The target is the beta-propeller domain of a KIB1-4 domain-containing protein from Solanum.

Target sequence: MVVAEVACPVPLLMLAEKPGKEESREFFDLIKGVTYTMNFPELVGKRCLGVGIPGWIFTADLKGNMNLFHLNSRCLIELPHMNTLENFDYDYHIEFEYYVEKALLSFDPHTNDGYILMINQGVPRSLAYWKPGNTGFITGLF

The site centres on a largely hydrophobic target strand running from V10 to M14. Around it lie F27, F28, L30 and I31, the stretch from R47 to G55, and L71, N72 and L104.

The starting design is a 66-residue minibinder: MRTIEISVEVDPEKKRLRIDAYIYSDDEEEVEQIIRGLDRYAERVKKKMKKGEAEAGYLTAVQIAD

Its third strand pairs with the target's backbone, binder T60, V62 and I64 hydrogen-bonding to target M14, L12 and V10. Its first strand and first helix cover neighbouring surface. The structures and outcomes here are all model predictions, untested by experiment. Each round changes the binder and compares it with the baseline, the best design so far.

With R44→Q and A61→V, the binder is predicted to bind more avidly. In the helix, Q44 gives up arginine's hydrogen bond to target T35 and only grazes F28. On the third strand, V61 rests against target P11 and L12, where alanine made glancing contact. Valine suits both a strand and a nonpolar surface, so it is the likelier contributor. Both changes enter the baseline.

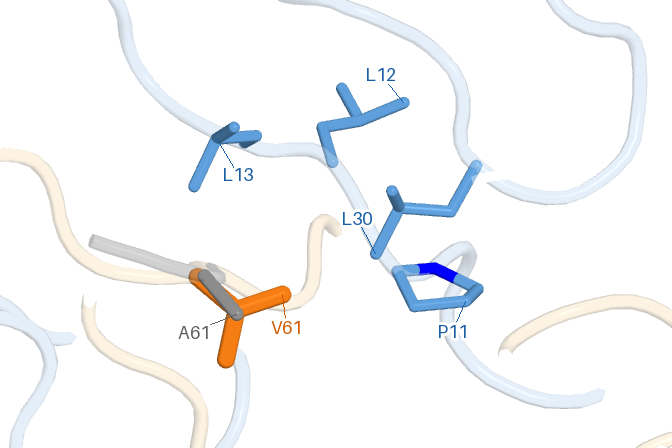
A61→V beside target P11, L12 and L13, with the old side chain gray, the new one orange and target residues blue. Dashes in these pictures mark polar contacts in a single prediction; the text follows the consensus of the predictions, so the two can differ.

For E5→M and I64→L, the model expects binding to rise. Glutamate on the first strand hardly reached target L104, whereas methionine lies across V51, G52 and L104, plausibly a better match for this nonpolar patch. L64 keeps the backbone bond to target V10 and the contacts with L12 and L71, trading F27 for M38. Both changes are kept.

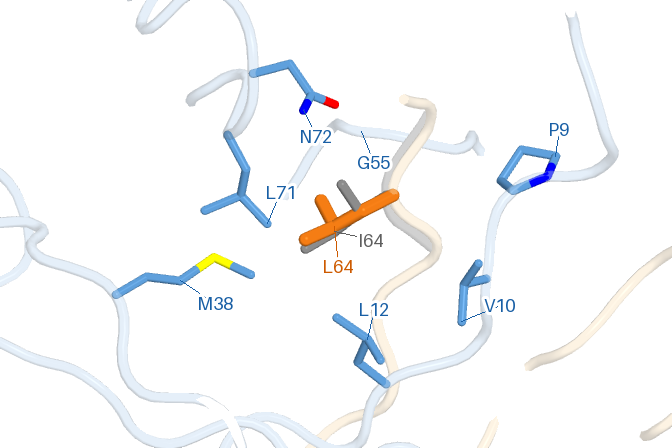
I64→L among target V10, L12, M38 and L71.

With L38→Y and L64→M in place, the target is predicted to be engaged far worse than by the baseline. The binder's helical L38 had leaned on target L30, and L64 on L12, M38 and L71. The model now cannot place the binder reliably, so no new contacts explain the result. Neither change is kept.

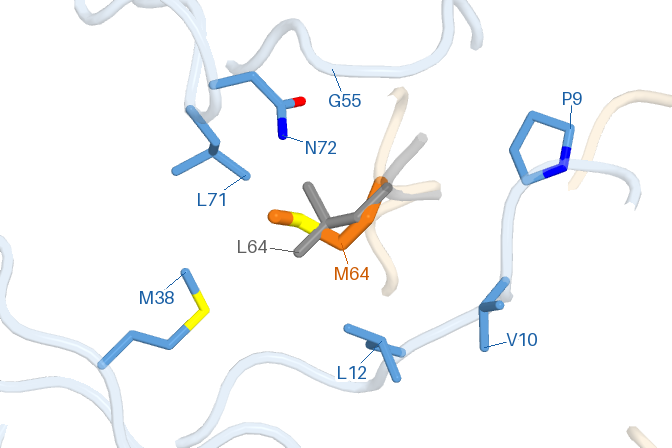
L64→M near target L12, M38 and L71.

The sequence containing M5→R and E55→D is predicted to bind much more loosely, and is dropped. Arginine loses methionine's hold on target V51, G52 and L104, and the shorter D55, in a loop, loses the salt bridge to target K18. Binder L64's backbone bond to V10 also goes. A charge probably suits the patch at position 5 poorly, though the losses cannot be separated.

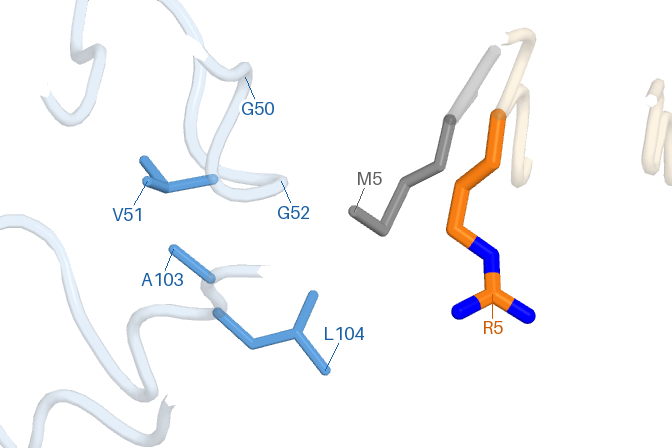
M5→R by target V51, G52 and L104.

The prediction for I34→L with L64→K is a much worse binder. In the helix, L34 adds target L30 and I31 to its contact with P11. K64 keeps its backbone bond and still meets target L12 and M38, but loses L71. The likely cost is a charge among hydrophobic side chains. The baseline stands.

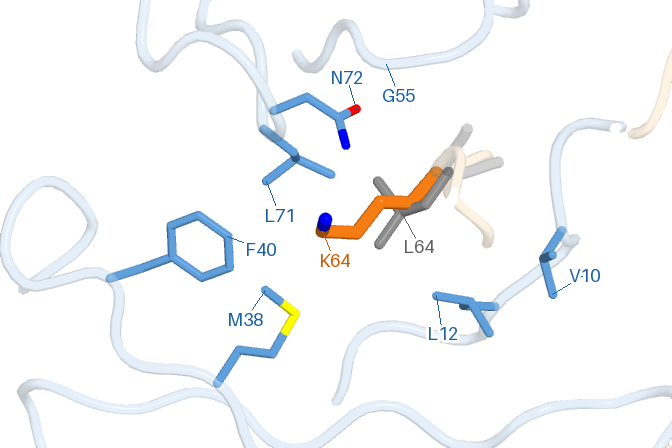
L64→K among target L12, M38 and L71.

With M5→L and Q44→E, the binder is predicted to bind less avidly. Leucine still covers target V51 and G52 but misses L104, while E44 loses a faint contact with F28. Methionine's longer reach may matter, although the added negative charge could contribute too. Both changes are discarded.

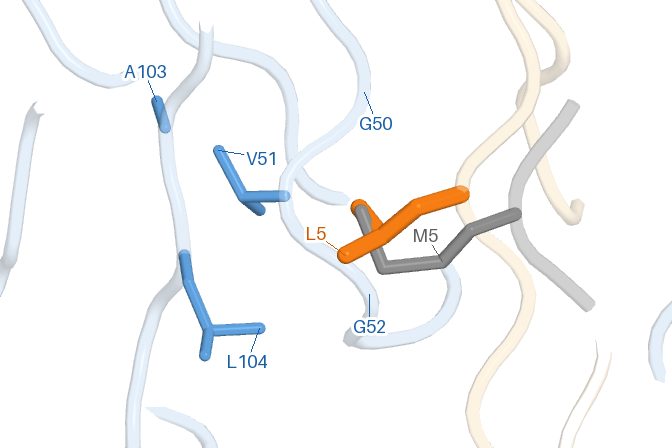
M5→L by target V51, G52 and L104.

For Q63→Y and A65→S, the model expects binding to fall sharply. On the third strand, tyrosine retains glutamine's contact with target P54 and backbone bond to G55, and spreads onto P9, V10 and P11. In the loop beyond, S65 gains a backbone hydrogen bond to target N72, which alanine only brushed. These added contacts do not explain the fall, and the baseline stays.

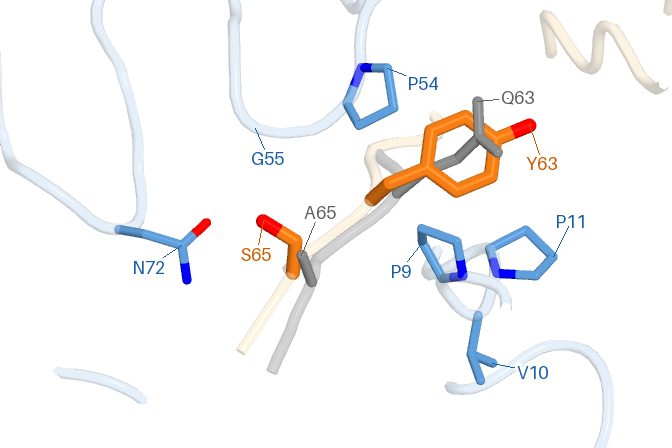
Q63→Y and A65→S with target P9, P11, P54 and N72.

With Y58→H and D66→N in place, the target is predicted to be engaged better than by the baseline. Tyrosine on the third strand lay against target R47 and L49, while the smaller histidine only skims A16 and R47 in this model. Terminal residue 66 has no lasting contact in either form. The contacts leave the gain unexplained, though one negative charge is removed. Both changes carry forward.

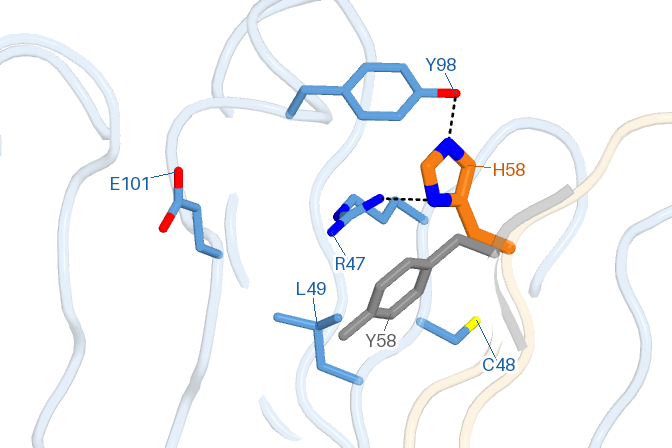
Y58→H near target R47, C48 and L49.

The sequence containing L59→S and A65→P is predicted to bind more tightly. On the third strand, serine touches target L13 and L15, where leucine touched M14 and L15. P65 grazes target P9 and N72 just as alanine did. Proline may stiffen the binder's tail, but that is an inference the contacts cannot settle. The pair joins the baseline.

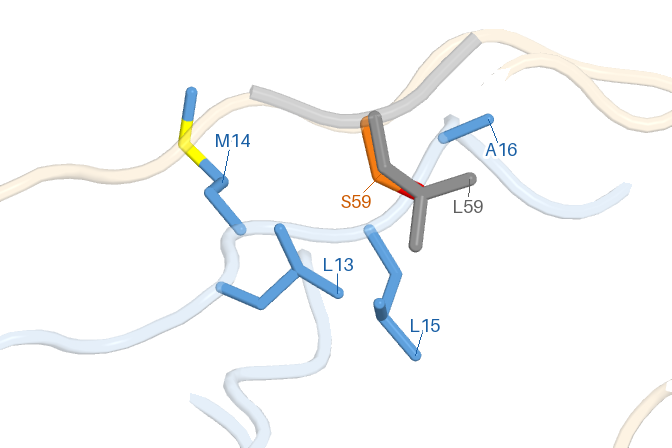
L59→S alongside target L13, M14, L15 and A16.

E55→D with V61→D is predicted to make a worse binder. D55 forms a salt bridge with target K18, which glutamate was by now hardly reaching. D61, however, loses valine's contact with target P11 and only skims L12, L13 and G50. A carboxylate beside this hydrophobic strand probably costs more than the salt bridge returns. Neither change stays.

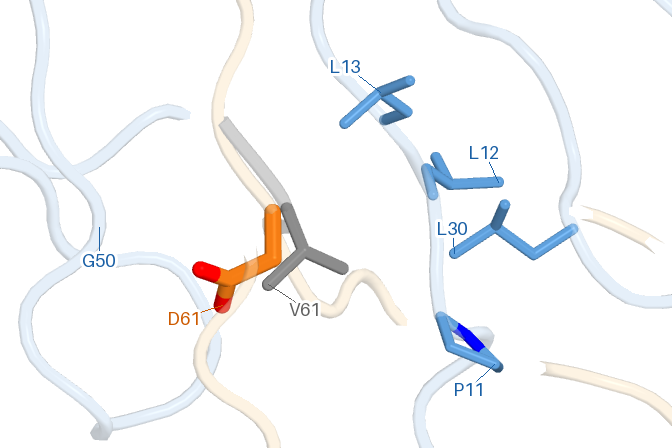
V61→D beside target P11, L12 and L13.

With V45→Q and Q63→L, the binder is expected to bind about as before. Helix position 45 makes no persistent contact either way. L63 keeps target P54 and the backbone bond to G55, and adds P11 with no evident benefit. The baseline is retained.

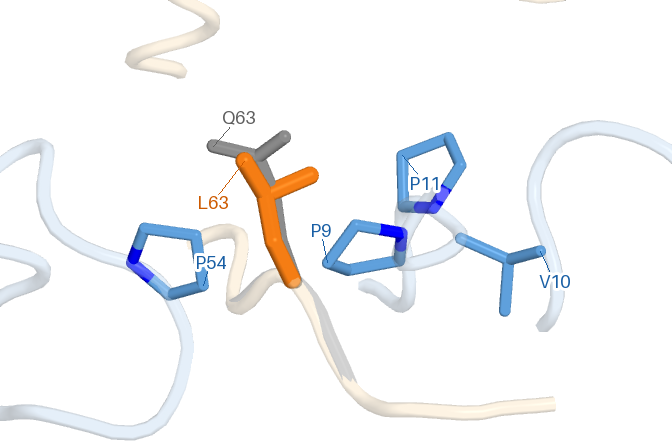
Q63→L near target P11 and P54.

For R2→V and V62→G, the model expects a steep drop in binding. Near the binder's N-terminus, V2 loses arginine's hydrogen bond to the backbone of target P9. G62 keeps its backbone bond to target L12 but vacates the pocket formed by L12, M14, F27 and L71, and binder L64's bond to V10 disappears. An empty pocket and a more flexible strand are plausible causes. Both changes are rejected.

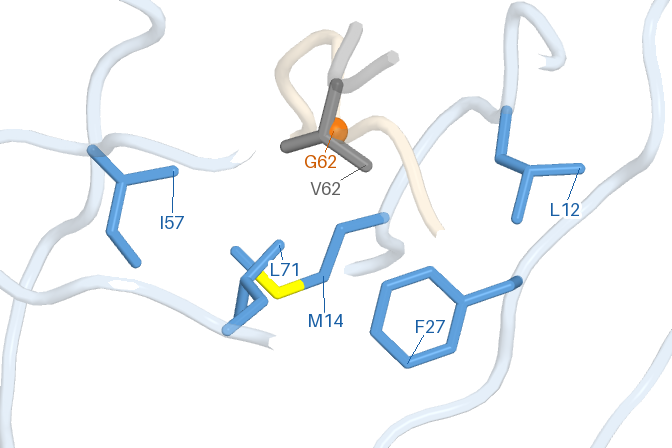
V62→G among target L12, M14, F27 and L71.

With T60→V and V62→F in place, the target is predicted to be engaged far worse than by the baseline. V60 still pairs with target M14 but lacks the hydroxyl that bonded to the G50 backbone, and shifts from L49 to C48. F62 meets target F27, G55 and L71 but loses side-chain contact with L12 and M14, while binder L64 loses L71. The ring may be too large to seat as valine does, and the missing hydrogen bond may add to the cost. The baseline is unchanged.

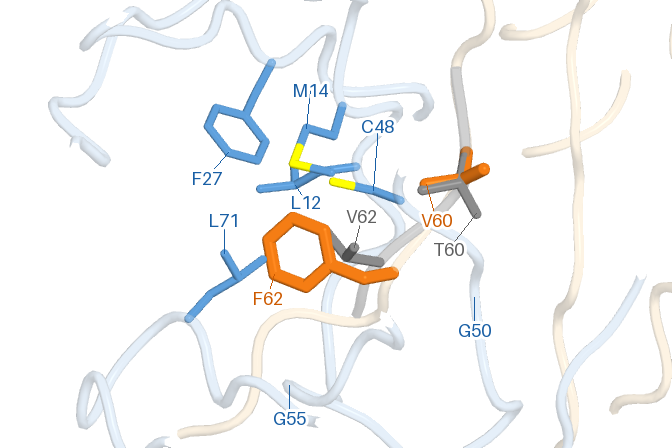
V62→F and T60→V with target L12, M14, F27, G50 and L71.

The sequence containing L17→I and Q63→L is predicted to bind about as tightly as the baseline, and is not adopted. Position 17, on the second strand, stays clear of the target. L63 again adds target P11 to P54 and keeps its bond to G55. Two similar outcomes suggest that leucine and glutamine serve equally here.

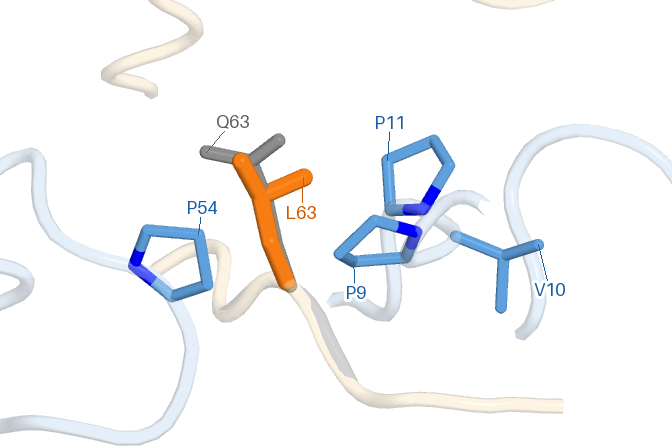
Q63→L by target P9, V10, P11 and P54.

L38→V with L64→Y is probably neutral, by the model's estimate. Binder V38 rests on target L30 as leucine did. Y64 keeps V10, L12 and L71 on the target, and adds M38 and a hydrogen bond to N72. This position appears to have room for a ring, unless the two changes offset each other. Neither is carried forward.

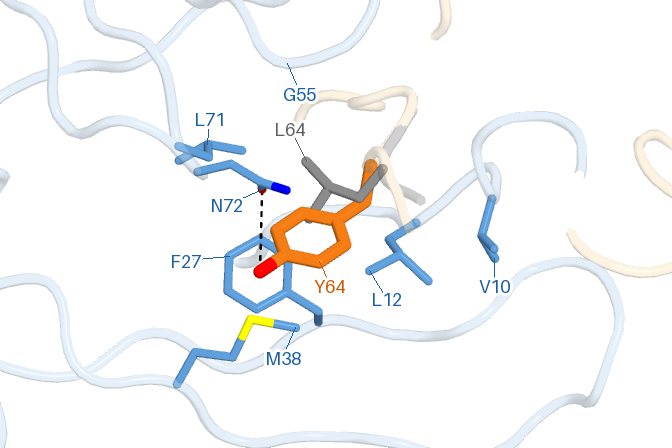
L64→Y among target L12, M38, L71 and N72.

With E55→K and V61→L, the binder is predicted to bind much as before. K55 loses glutamate's faint contacts with target K18 and P19, and L61 sits on P11 as valine did. Tolerance of a reversed charge suggests that position 55 contributes little, which points to the changes at 5 and 61 in the rounds with E55→D. The baseline remains.

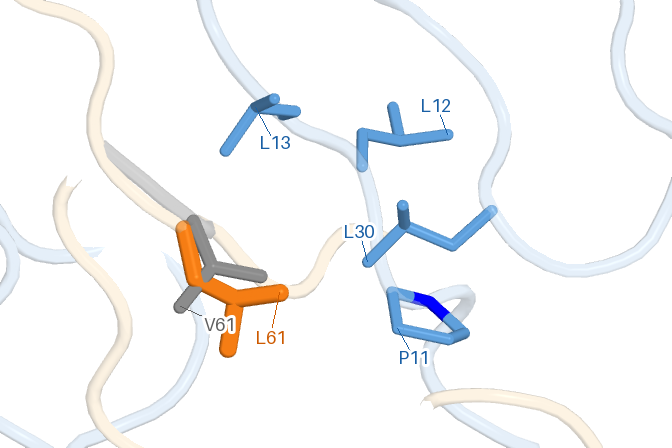
V61→L beside target P11, L12 and L13.

The best design overall carries E5→M, R44→Q, Y58→H, L59→S, A61→V, I64→L, A65→P and D66→N. It is predicted to bind far better than the starting design, with a confidently modelled interface.

Its sequence is: MRTIMISVEVDPEKKRLRIDAYIYSDDEEEVEQIIRGLDRYAEQVKKKMKKGEAEAGHSTVVQLPN

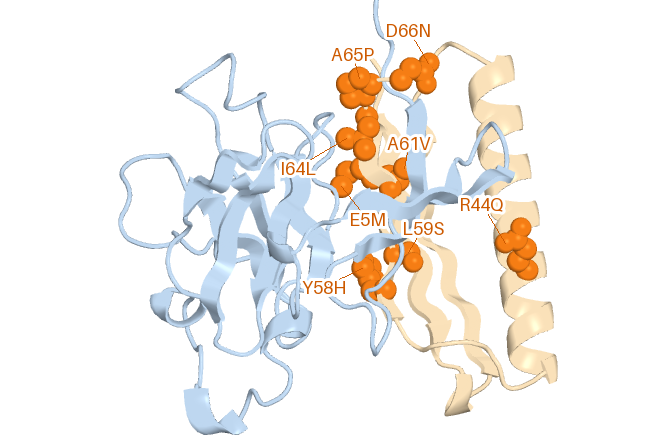
The whole final complex, with the target pale blue, the binder pale orange and side chains that differ from the start as orange spheres.

Against this target, the predictions favor a binder strand whose positions 60, 62, 63 and 64 make backbone bonds to target M14, L12, G55 and V10. Along it they favor threonine at 60 for its hydrogen bond to G50, valine or leucine at 61 over P11, a compact valine in the pocket at 62, glutamine or leucine at 63, and leucine or tyrosine at 64. Binder M5 spans target V51, G52 and L104, R2 bonds to P9, and the helix sets I34, L38 and Y41 against P11, L30, L13 and F28.

The predictions disfavor designs with a charge at 5, 61 or 64, glycine or phenylalanine at 62, or tyrosine at 63, and also the pairing of Y38 with M64. Because changes come in pairs, these single-position preferences remain inferences, and extra contacts alone do not reliably improve predicted binding.